Substitutions in a minibinder against a bacterial DUF192 domain-containing protein

Target sequence: MKKIMRSIAAMCLALALVSCGGKKEEKILTRSIEFNKEGELTLTRIPTDSLIVTLDIEIAEDNYATQTGLMYRASMENHQAMLFIFPKESPLSFHMKNTQFPLDLIFLNEDLKIVNVHRDAQPYDQTPLSSGKPAKYVLEVNAGLVAQWKLLPIDQAAFNRLPIE

Starting binder, 75 residues: MKEIEIPISELSDKTWEKIIAAAREMQDWLKEYSEEELREFIEIQSAFKNLETGKLRYVLHTSERMAAIVEIDAD

This is the structural model for those sequences.
């Protein structure tokens, strides 16, 4: 009997959708999943201390946000990213089963150093994408950006949070 | 060292206990749910057998985005 994470949401939504109110459902989902800038993240080339990129980040840090990520998003702009923050450094694995557009995944340790990168992760792919080594953060960007930046394992991330008002 | 993919079949209660224990060590949020609940929503994506050690490796989908790869001894 599968009921907690999927059944409750699916059951309520399914009952509402039987009334054929499709446009309402689509608009509600679109409004509820717009990108929400919560901070900024920089990638820096360490030997030269030169800026590679500054990204707007949405932060996934609580249980719900880390479990859903960019699910329900149709796209993201190239200057936007999602930063997942986990409570402790540990081996992490993600999958793309419920993600609708391709991503590059950058796994970072507690010192915000790159421990692994998965490029061109395809939408709906069920294959696990693992950190390989313990990680505390995952940075998700549009597919192709890691190659465009020529990102290297020695490059360093740093981020800040925008103040709440 | 070589692995083969094995069919996913109905797992024993003891095997599920080992899988859940290993998954909880990797993902603390799974501790919020009972074993009965976890068996209902954790999806076993694939399973492998290490031909040298006999250990079993399971690829799990623990949520809409998260996976876990666990290794356990066979029953």
């Amino acid at each position: 009997m599968k009921k907690i994470m999927r059944s409750i949401a699916a059951m309520c939504l399914a009952l509402a959708l039987v009334s054929c109110g499709g446009k309402k459902e689509e608009k509600i989902l679109t409004r509820s999943i717009e990108f929400n800038k919560e901070g900024e993240l920089t990638l820096t080339r360490i030997p030269t201390d030169s800026l590679i990129v500054t990204l707007d980040i949405e932060i996934a840090e609580d249980n719900y946000a880390t479990q859903t990520g960019l699910m329900y998003r149709a796209s993201m702009e190239n200057h936007q990213a999602m930063l997942f923050i986990f409570p402790k450094e540990s081996p992490l694995s993600f999958h793309m089963k419920n993600t609708q557009f391709p991503l590059d995944l950058i796994f970072l340790n507690e010192d915000l150093k790159i421990v692994n990168v998965h490029r061109d992760a395809q939408p709906y792919d069920q294959t696990p994408l693992s950190s390989g080594k313990p990680a505390k953060y995952v940075l998700e960007v549009n597919a192709g950006l890691v190659a465009q930046w020529k990102l290297l394992p020695i490059d360093q991330a740093a981020f800040n949070r925008l103040p709440i008002e | 060292m070589k692995e083969i993919e094995i069919p996913i079949s109905e797992l024993s209660d003891k095997t599920w206990e080992k899988i859940i224990a290993a998954a909880r060590e990797m993902q603390d949020w799974l501790k919020e749910y009972s074993e009965e609940e976890l068996r209902e929503f954790i999806e076993i994506q694939s399973a492998f057998k290490n031909l040298e050690t006999g250990k079993l490796r399971y690829v799990l989908h623990t949520s809409e985005r998260m996976a876990a790869i666990v290794e356990i001894d066979a029953d």

The site is mostly loops, bordered by helix and strand. The binder's loop at 63–66 lies against target Gln67, His95 and Asn98, with Arg65 reaching target Glu140. Substitutions and unlabelled residues belong to the binder, and target residues are marked as such. All structures and binding outcomes here are computed, not measured. Each trial modifies the running best, initially the starting binder, and is compared with it.

Q: In trial 1, does E25M/E37L improve predicted binding?

A: No, it is far worse. Neither glutamate, in the first and third helices respectively, touches the target steadily, yet with hydrophobic replacements the binder cannot be placed reliably. The contacts do not explain this.

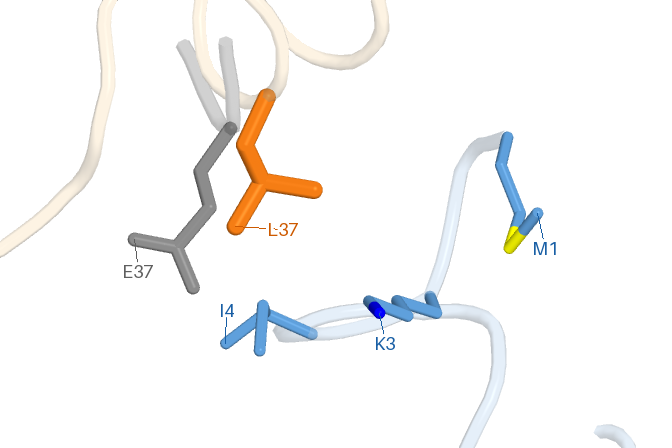
E37L overlaid on the earlier complex near target Met1, Lys3 and Ile4, with the old side chain gray, the new one orange and target residues blue. The close-ups each come from a single predicted structure, whose polar contacts are dashed; only those that persist from model to model count as bonds in the text.

Q: Would you expect D28F/E37F, trial 2, to loosen the binder's hold?

A: No, the predicted hold is about the same, and the running best stays. In the second helix, Asp28's salt bridge to target Lys88 gives way to a phenylalanine grazing target Asn63 and Pro87. Position 37 still makes no steady contact. The bridge seems dispensable here.

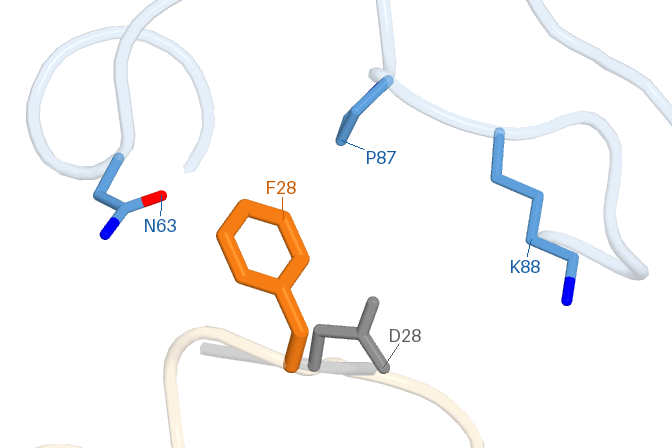
D28F with target Asn63, Pro87 and Lys88.

Q: Briefly, what does trial 3, E25A/Y33R, do to binding?

A: It impairs predicted binding. Neither Glu25 nor the loop residue Tyr33 has a steady target contact to lose, so the contacts cannot explain why the modelled complex becomes uncertain.

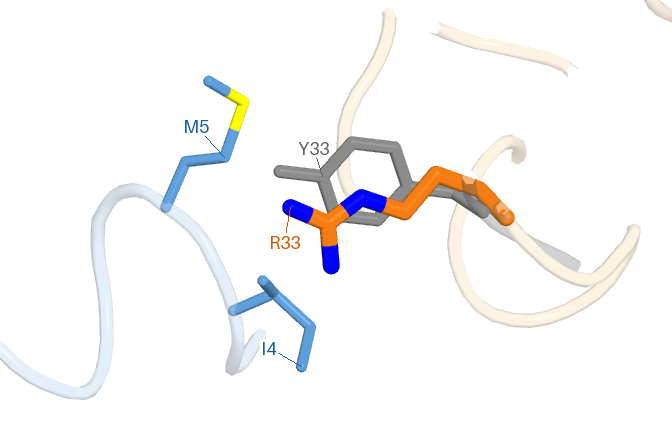
Y33R overlaid on the earlier complex near target Ile4 and Met5.

Q: Does E32D/E64P make the binder bind better in trial 4?

A: Yes, predicted binding goes up, and this becomes the running best. In the second helix, Glu32 hydrogen-bonds to target Asn63, which the shorter aspartate only brushes. Pro64 keeps glutamate's contacts with target Met71 and Asn98. It loses the side-chain hydrogen bond to the latter but adds a backbone one to target His95, while Arg65 stops resting against target Gln67. Proline may stiffen the loop in a useful shape, though neither substitution is tested alone.

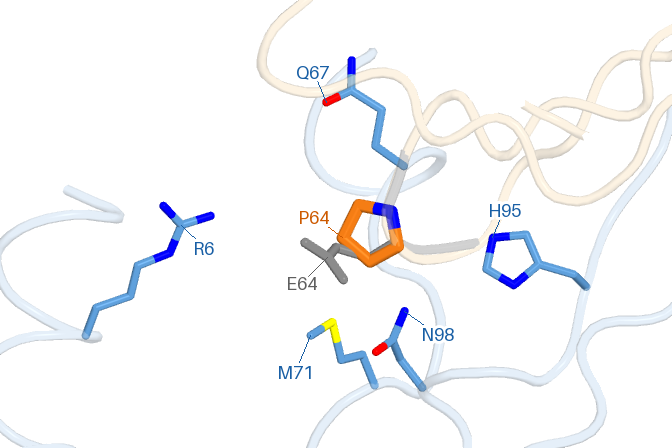
E64P with target Gln67, Met71, His95 and Asn98.

Q: Would you expect W29Y/F41Y to weaken the hold in trial 5?

A: No, the modelled hold is about unchanged, and the pair is not kept. In the second helix, Trp29 lies against target Asn63 and Gln67, while the smaller tyrosine keeps only the latter. Tyr41's added hydroxyl lets the third helix hydrogen-bond to target Gln67, but Pro64 no longer rests against target Asn98. Gains and losses may cancel.

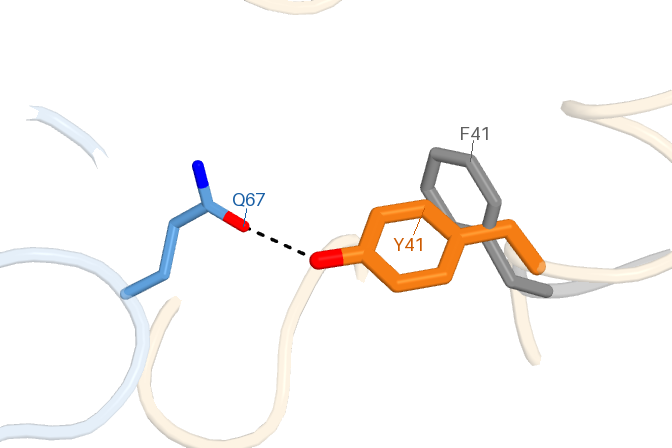
F41Y with target Gln67.

Q: What does trial 6, M66S/A67V, do to binding?

A: It sharply impairs predicted binding, leaving no dependable arrangement. In the running best, Met66 nestles against target Phe86 and Phe94, and Ala67, on the fourth strand, pairs its backbone with target Ser93. Serine probably cannot replace that hydrophobic contact, and branched valine may crowd the pairing.

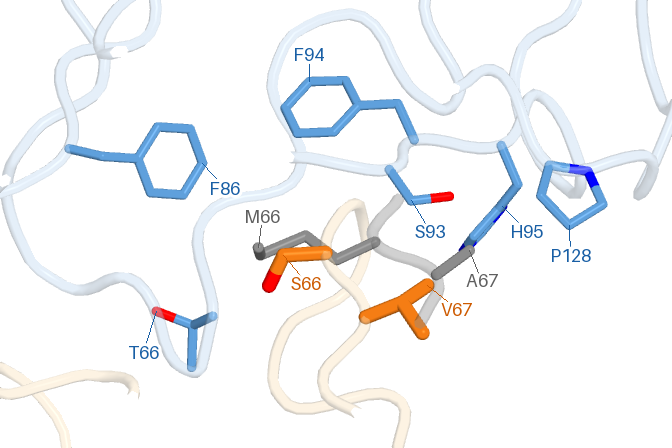
M66S/A67V with target Phe86, Ser93, Phe94 and His95.

Q: Does trial 7, Q45L/A67H, improve binding?

A: No, it is predicted to bind worse. Position 45, on the second strand, only skims target Gln126 either way. His67 keeps the backbone pairing with target Ser93, adds a side-chain hydrogen bond to it and reaches target Pro128. However, the binder shifts: Val59 leaves target Pro128, and His61 and Ser63 lose hydrogen bonds to the backbones of target Gln126 and Gln67. The bulkier ring may displace its neighbours.

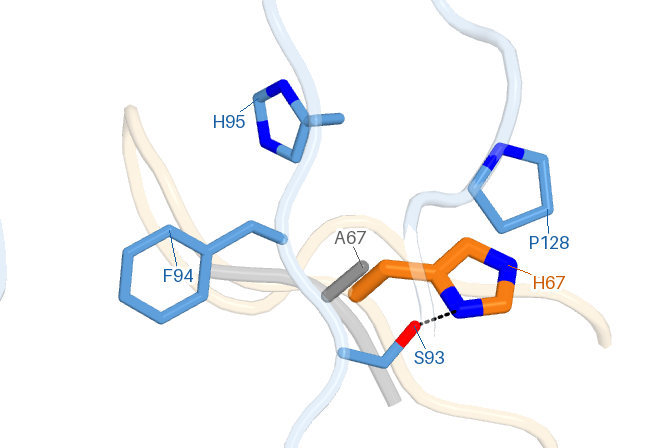
A67H with target Ser93, Phe94, His95 and Pro128.

Q: Would you expect P64D/A67F, trial 8, to loosen the hold?

A: Yes, the predicted hold loosens greatly, and the binder's placement becomes uncertain. Aspartate puts a charge where proline meets target Met71, and phenylalanine adds bulk beside target Ser93. Either could be responsible, though crowding would fit all the replacements of Ala67.

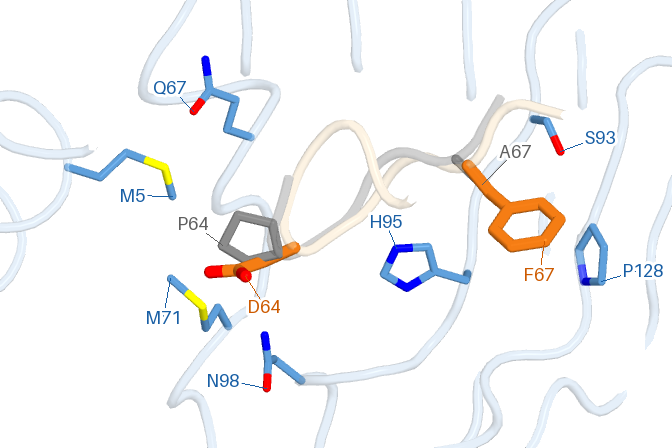
P64D/A67F with target Met71, Ser93, His95 and Asn98.

Q: Briefly, how does Q27Y/W29Y affect binding in trial 9?

A: It greatly improves predicted binding and becomes the running best. The loop residue Gln27 has no steady contact, whereas Tyr27 lies against target Pro91 and Leu92, nonpolar partners suited to an aromatic ring. Tyr29 gives up tryptophan's contacts with target Asn63 and Gln67 and just brushes target Leu92. Met26 now meets target Pro91, and Asp28 rests against target Lys88 and forms a backbone hydrogen bond to target Ser90. Pro64 loses its side-chain contact with target Asn98. Since W29Y brought no gain in trial 5, Tyr27 is the likelier driver, though it is not isolated.

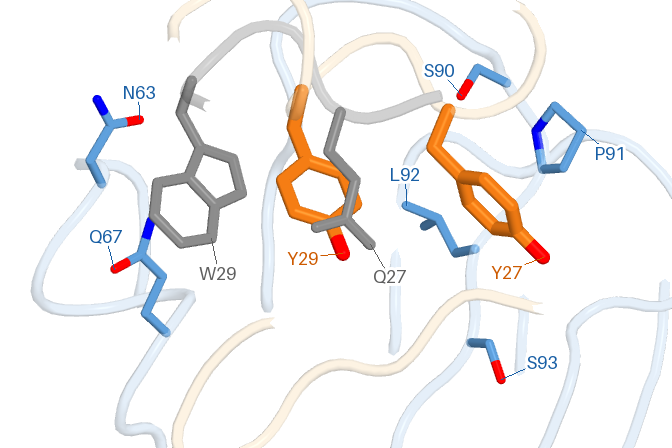
Q27Y/W29Y with target Gln67, Ser90, Pro91 and Leu92.

Q: Does M26K/Y27N strengthen binding in trial 10?

A: No, predicted binding is far worse. Asn27 loses tyrosine's contacts with target Pro91 and Leu92. Lys26, in the first helix, only grazes target Ser90 and Pro91, and Asp28 loses its backbone hydrogen bond. Tyr29 gains contact with target Gln67, but a small polar residue at 27 seems unable to anchor this segment.

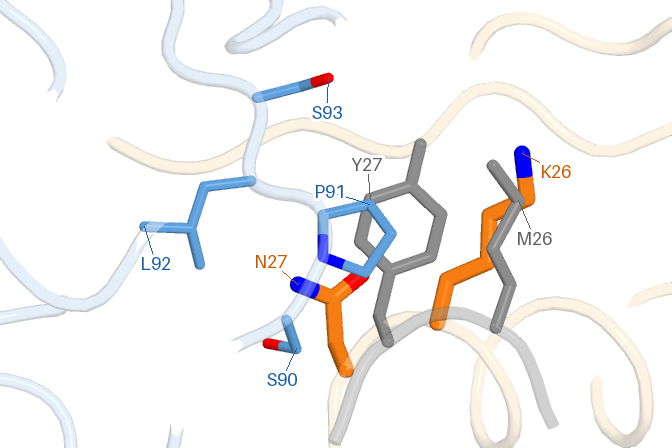
M26K/Y27N with target Ser90, Pro91 and Leu92.

Q: Would you expect trial 11, D28Q/E43N, to weaken the hold?

A: Yes, the computed hold is much weaker. Gln28 still touches target Lys88 but loses the backbone hydrogen bond to target Ser90. On the second strand, neutral Asn43 loses glutamate's salt bridge to target Lys97. Because Asp28 was replaceable in trial 2, that bridge is a plausible cause, but Asp28 has since acquired a new role.

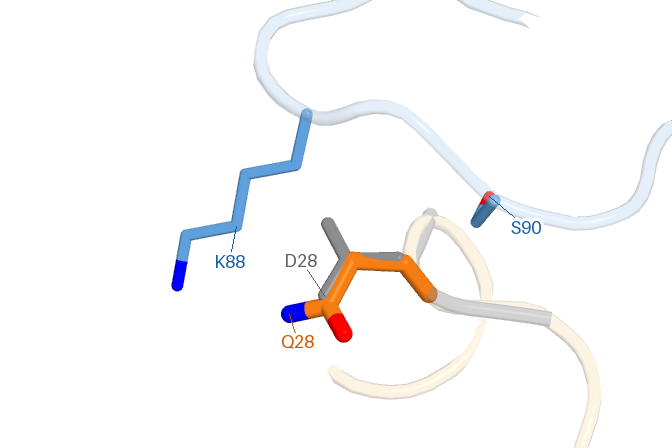
D28Q with target Lys88 and Ser90.

Q: What does S63N/P64Q do to binding in trial 12?

A: It impairs predicted binding. The binder's Asn63 still touches target Gln67 but lacks serine's hydrogen bond to that residue's backbone. Gln64 stays against target Met71 and gains a side-chain hydrogen bond to target Asn98, but loses the backbone one to target His95. Arg65 also loses its backbone pairing with target Gln67. Loop shape may matter more than an added polar contact.

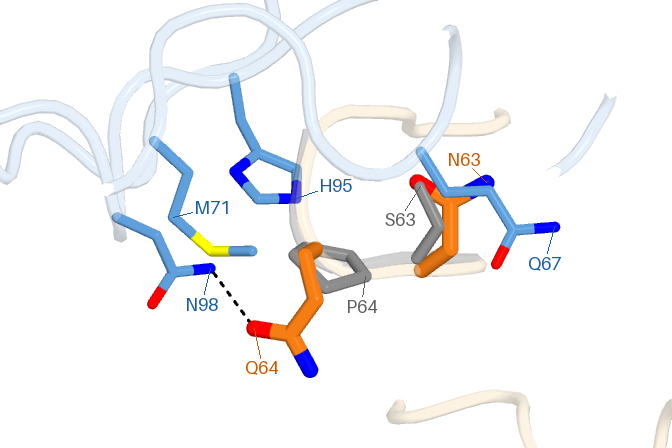
S63N/P64Q with target Gln67, Met71, His95 and Asn98.

Q: Does trial 13, R65I/I69M, make the binder bind better?

A: No, predicted binding falls steeply, with no reliable complex. Arg65 lies along target Gln67, Thr68 and Phe94, hydrogen-bonds to target His95 and Thr99, and forms a salt bridge with target Glu140. Isoleucine has neither its reach nor its charge, the likelier problem, although replacing Ile69 on the fourth strand may also disturb contact with target Pro128.

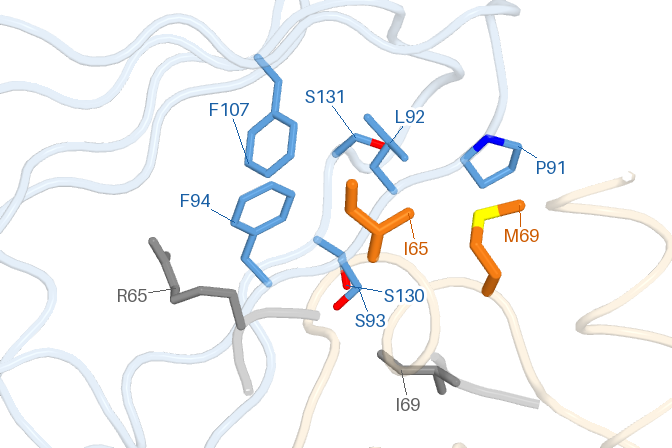
R65I/I69M overlaid on the earlier complex near target Leu92, Ser93, Phe94 and Ser130.

Q: Would you expect M66L/A68S to loosen the hold in trial 14?

A: Yes, the predicted hold loosens drastically, and no convincing arrangement emerges. Here Met66 touches target Gln67 and Phe86, while Ala68, on the fourth strand, only skims target Ser93. Leucine is hydrophobic but branched, so methionine's slender shape may matter. Alternatively, serine may unsettle the strand.

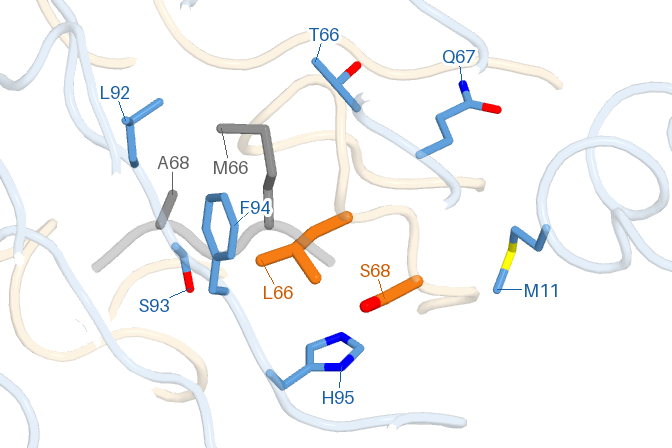
M66L/A68S with target Gln67, Ser93, Phe94 and His95.

Q: Briefly, what is the effect of D28P/S63K in trial 15?

A: It severely impairs predicted binding and leaves the binder's position uncertain. Proline may distort the helix where Asp28 hydrogen-bonds to target Ser90. Lysine, like asparagine earlier, may be too large to reproduce Ser63's hydrogen bond to the backbone of target Gln67.

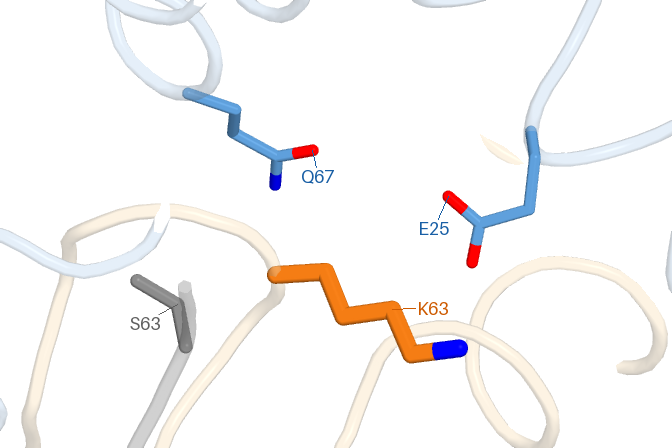
S63K with target Glu25 and Gln67.

Q: Does M26K/Q45V improve binding in trial 16?

A: Yes, predicted binding goes up, giving a new running best. Lys26 keeps methionine's contact with target Pro91, presumably through its hydrocarbon stem. Val45 gives up glutamine's contact with target Gln126, and Pro64 gains one with target Gln67. Valine suits strands and may steady the binder, but the contacts do not settle the cause. Lysine's acceptability here points to Y27N as the main problem in trial 10.

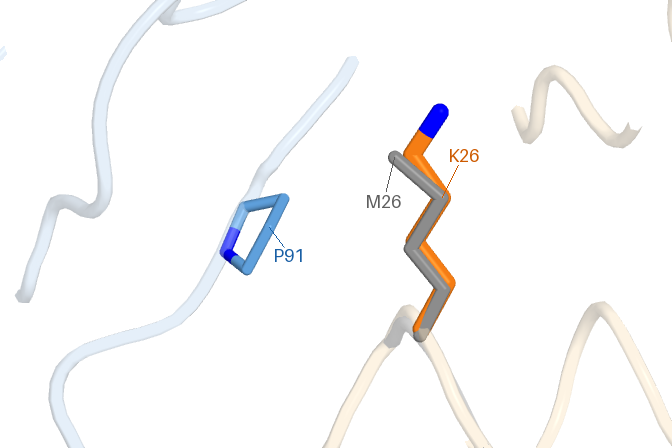
M26K beside target Pro91, with the previous binder overlaid on the new complex.

The overall best carries M26K/Q27Y/W29Y/E32D/Q45V/E64P. It has a confidently modelled interface and is predicted to bind far better than the start.

Final sequence: MKEIEIPISELSDKTWEKIIAAAREKYDYLKDYSEEELREFIEIVSAFKNLETGKLRYVLHTSPRMAAIVEIDAD

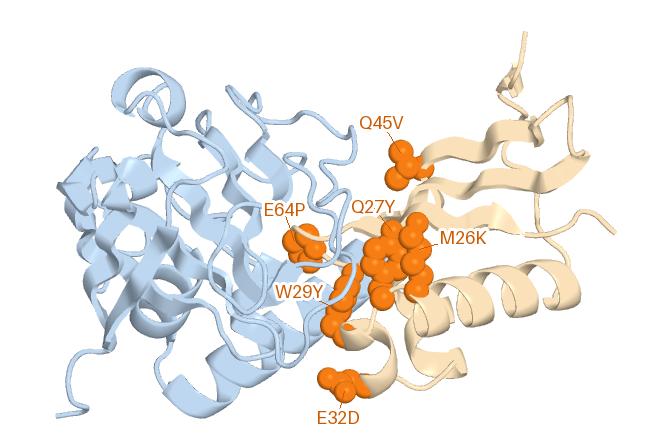
The whole final complex, with the target pale blue, the binder pale orange and the changed side chains as orange spheres.

For this target, the predictions favor a closely fitted loop: small Ser63 bonding to the backbone of target Gln67, rigid Pro64 against target Met71, long, positive Arg65 reaching target Glu140, and flexible, hydrophobic Met66 against target Phe86 and Phe94. Small Ala67 continues the interface by pairing with target Ser93.

Around this loop, they favor aromatic Tyr27 against target Pro91 and Leu92, a long side chain at 26, Asp28 beside target Lys88 and Ser90, and acidic Glu43 opposite target Lys97. The best design also has Val59 and Ile69 against target Pro128, His61 against target His95, Lys97 and Gln126, and Tyr33 hydrogen-bonded to target Gln67.

The predictions argue against enlarging 63 or 67, replacing Pro64, Arg65 or Met66, and losing the ring at 27 or the charge at 43. Because every trial changes a pair of residues, these individual preferences remain inferences.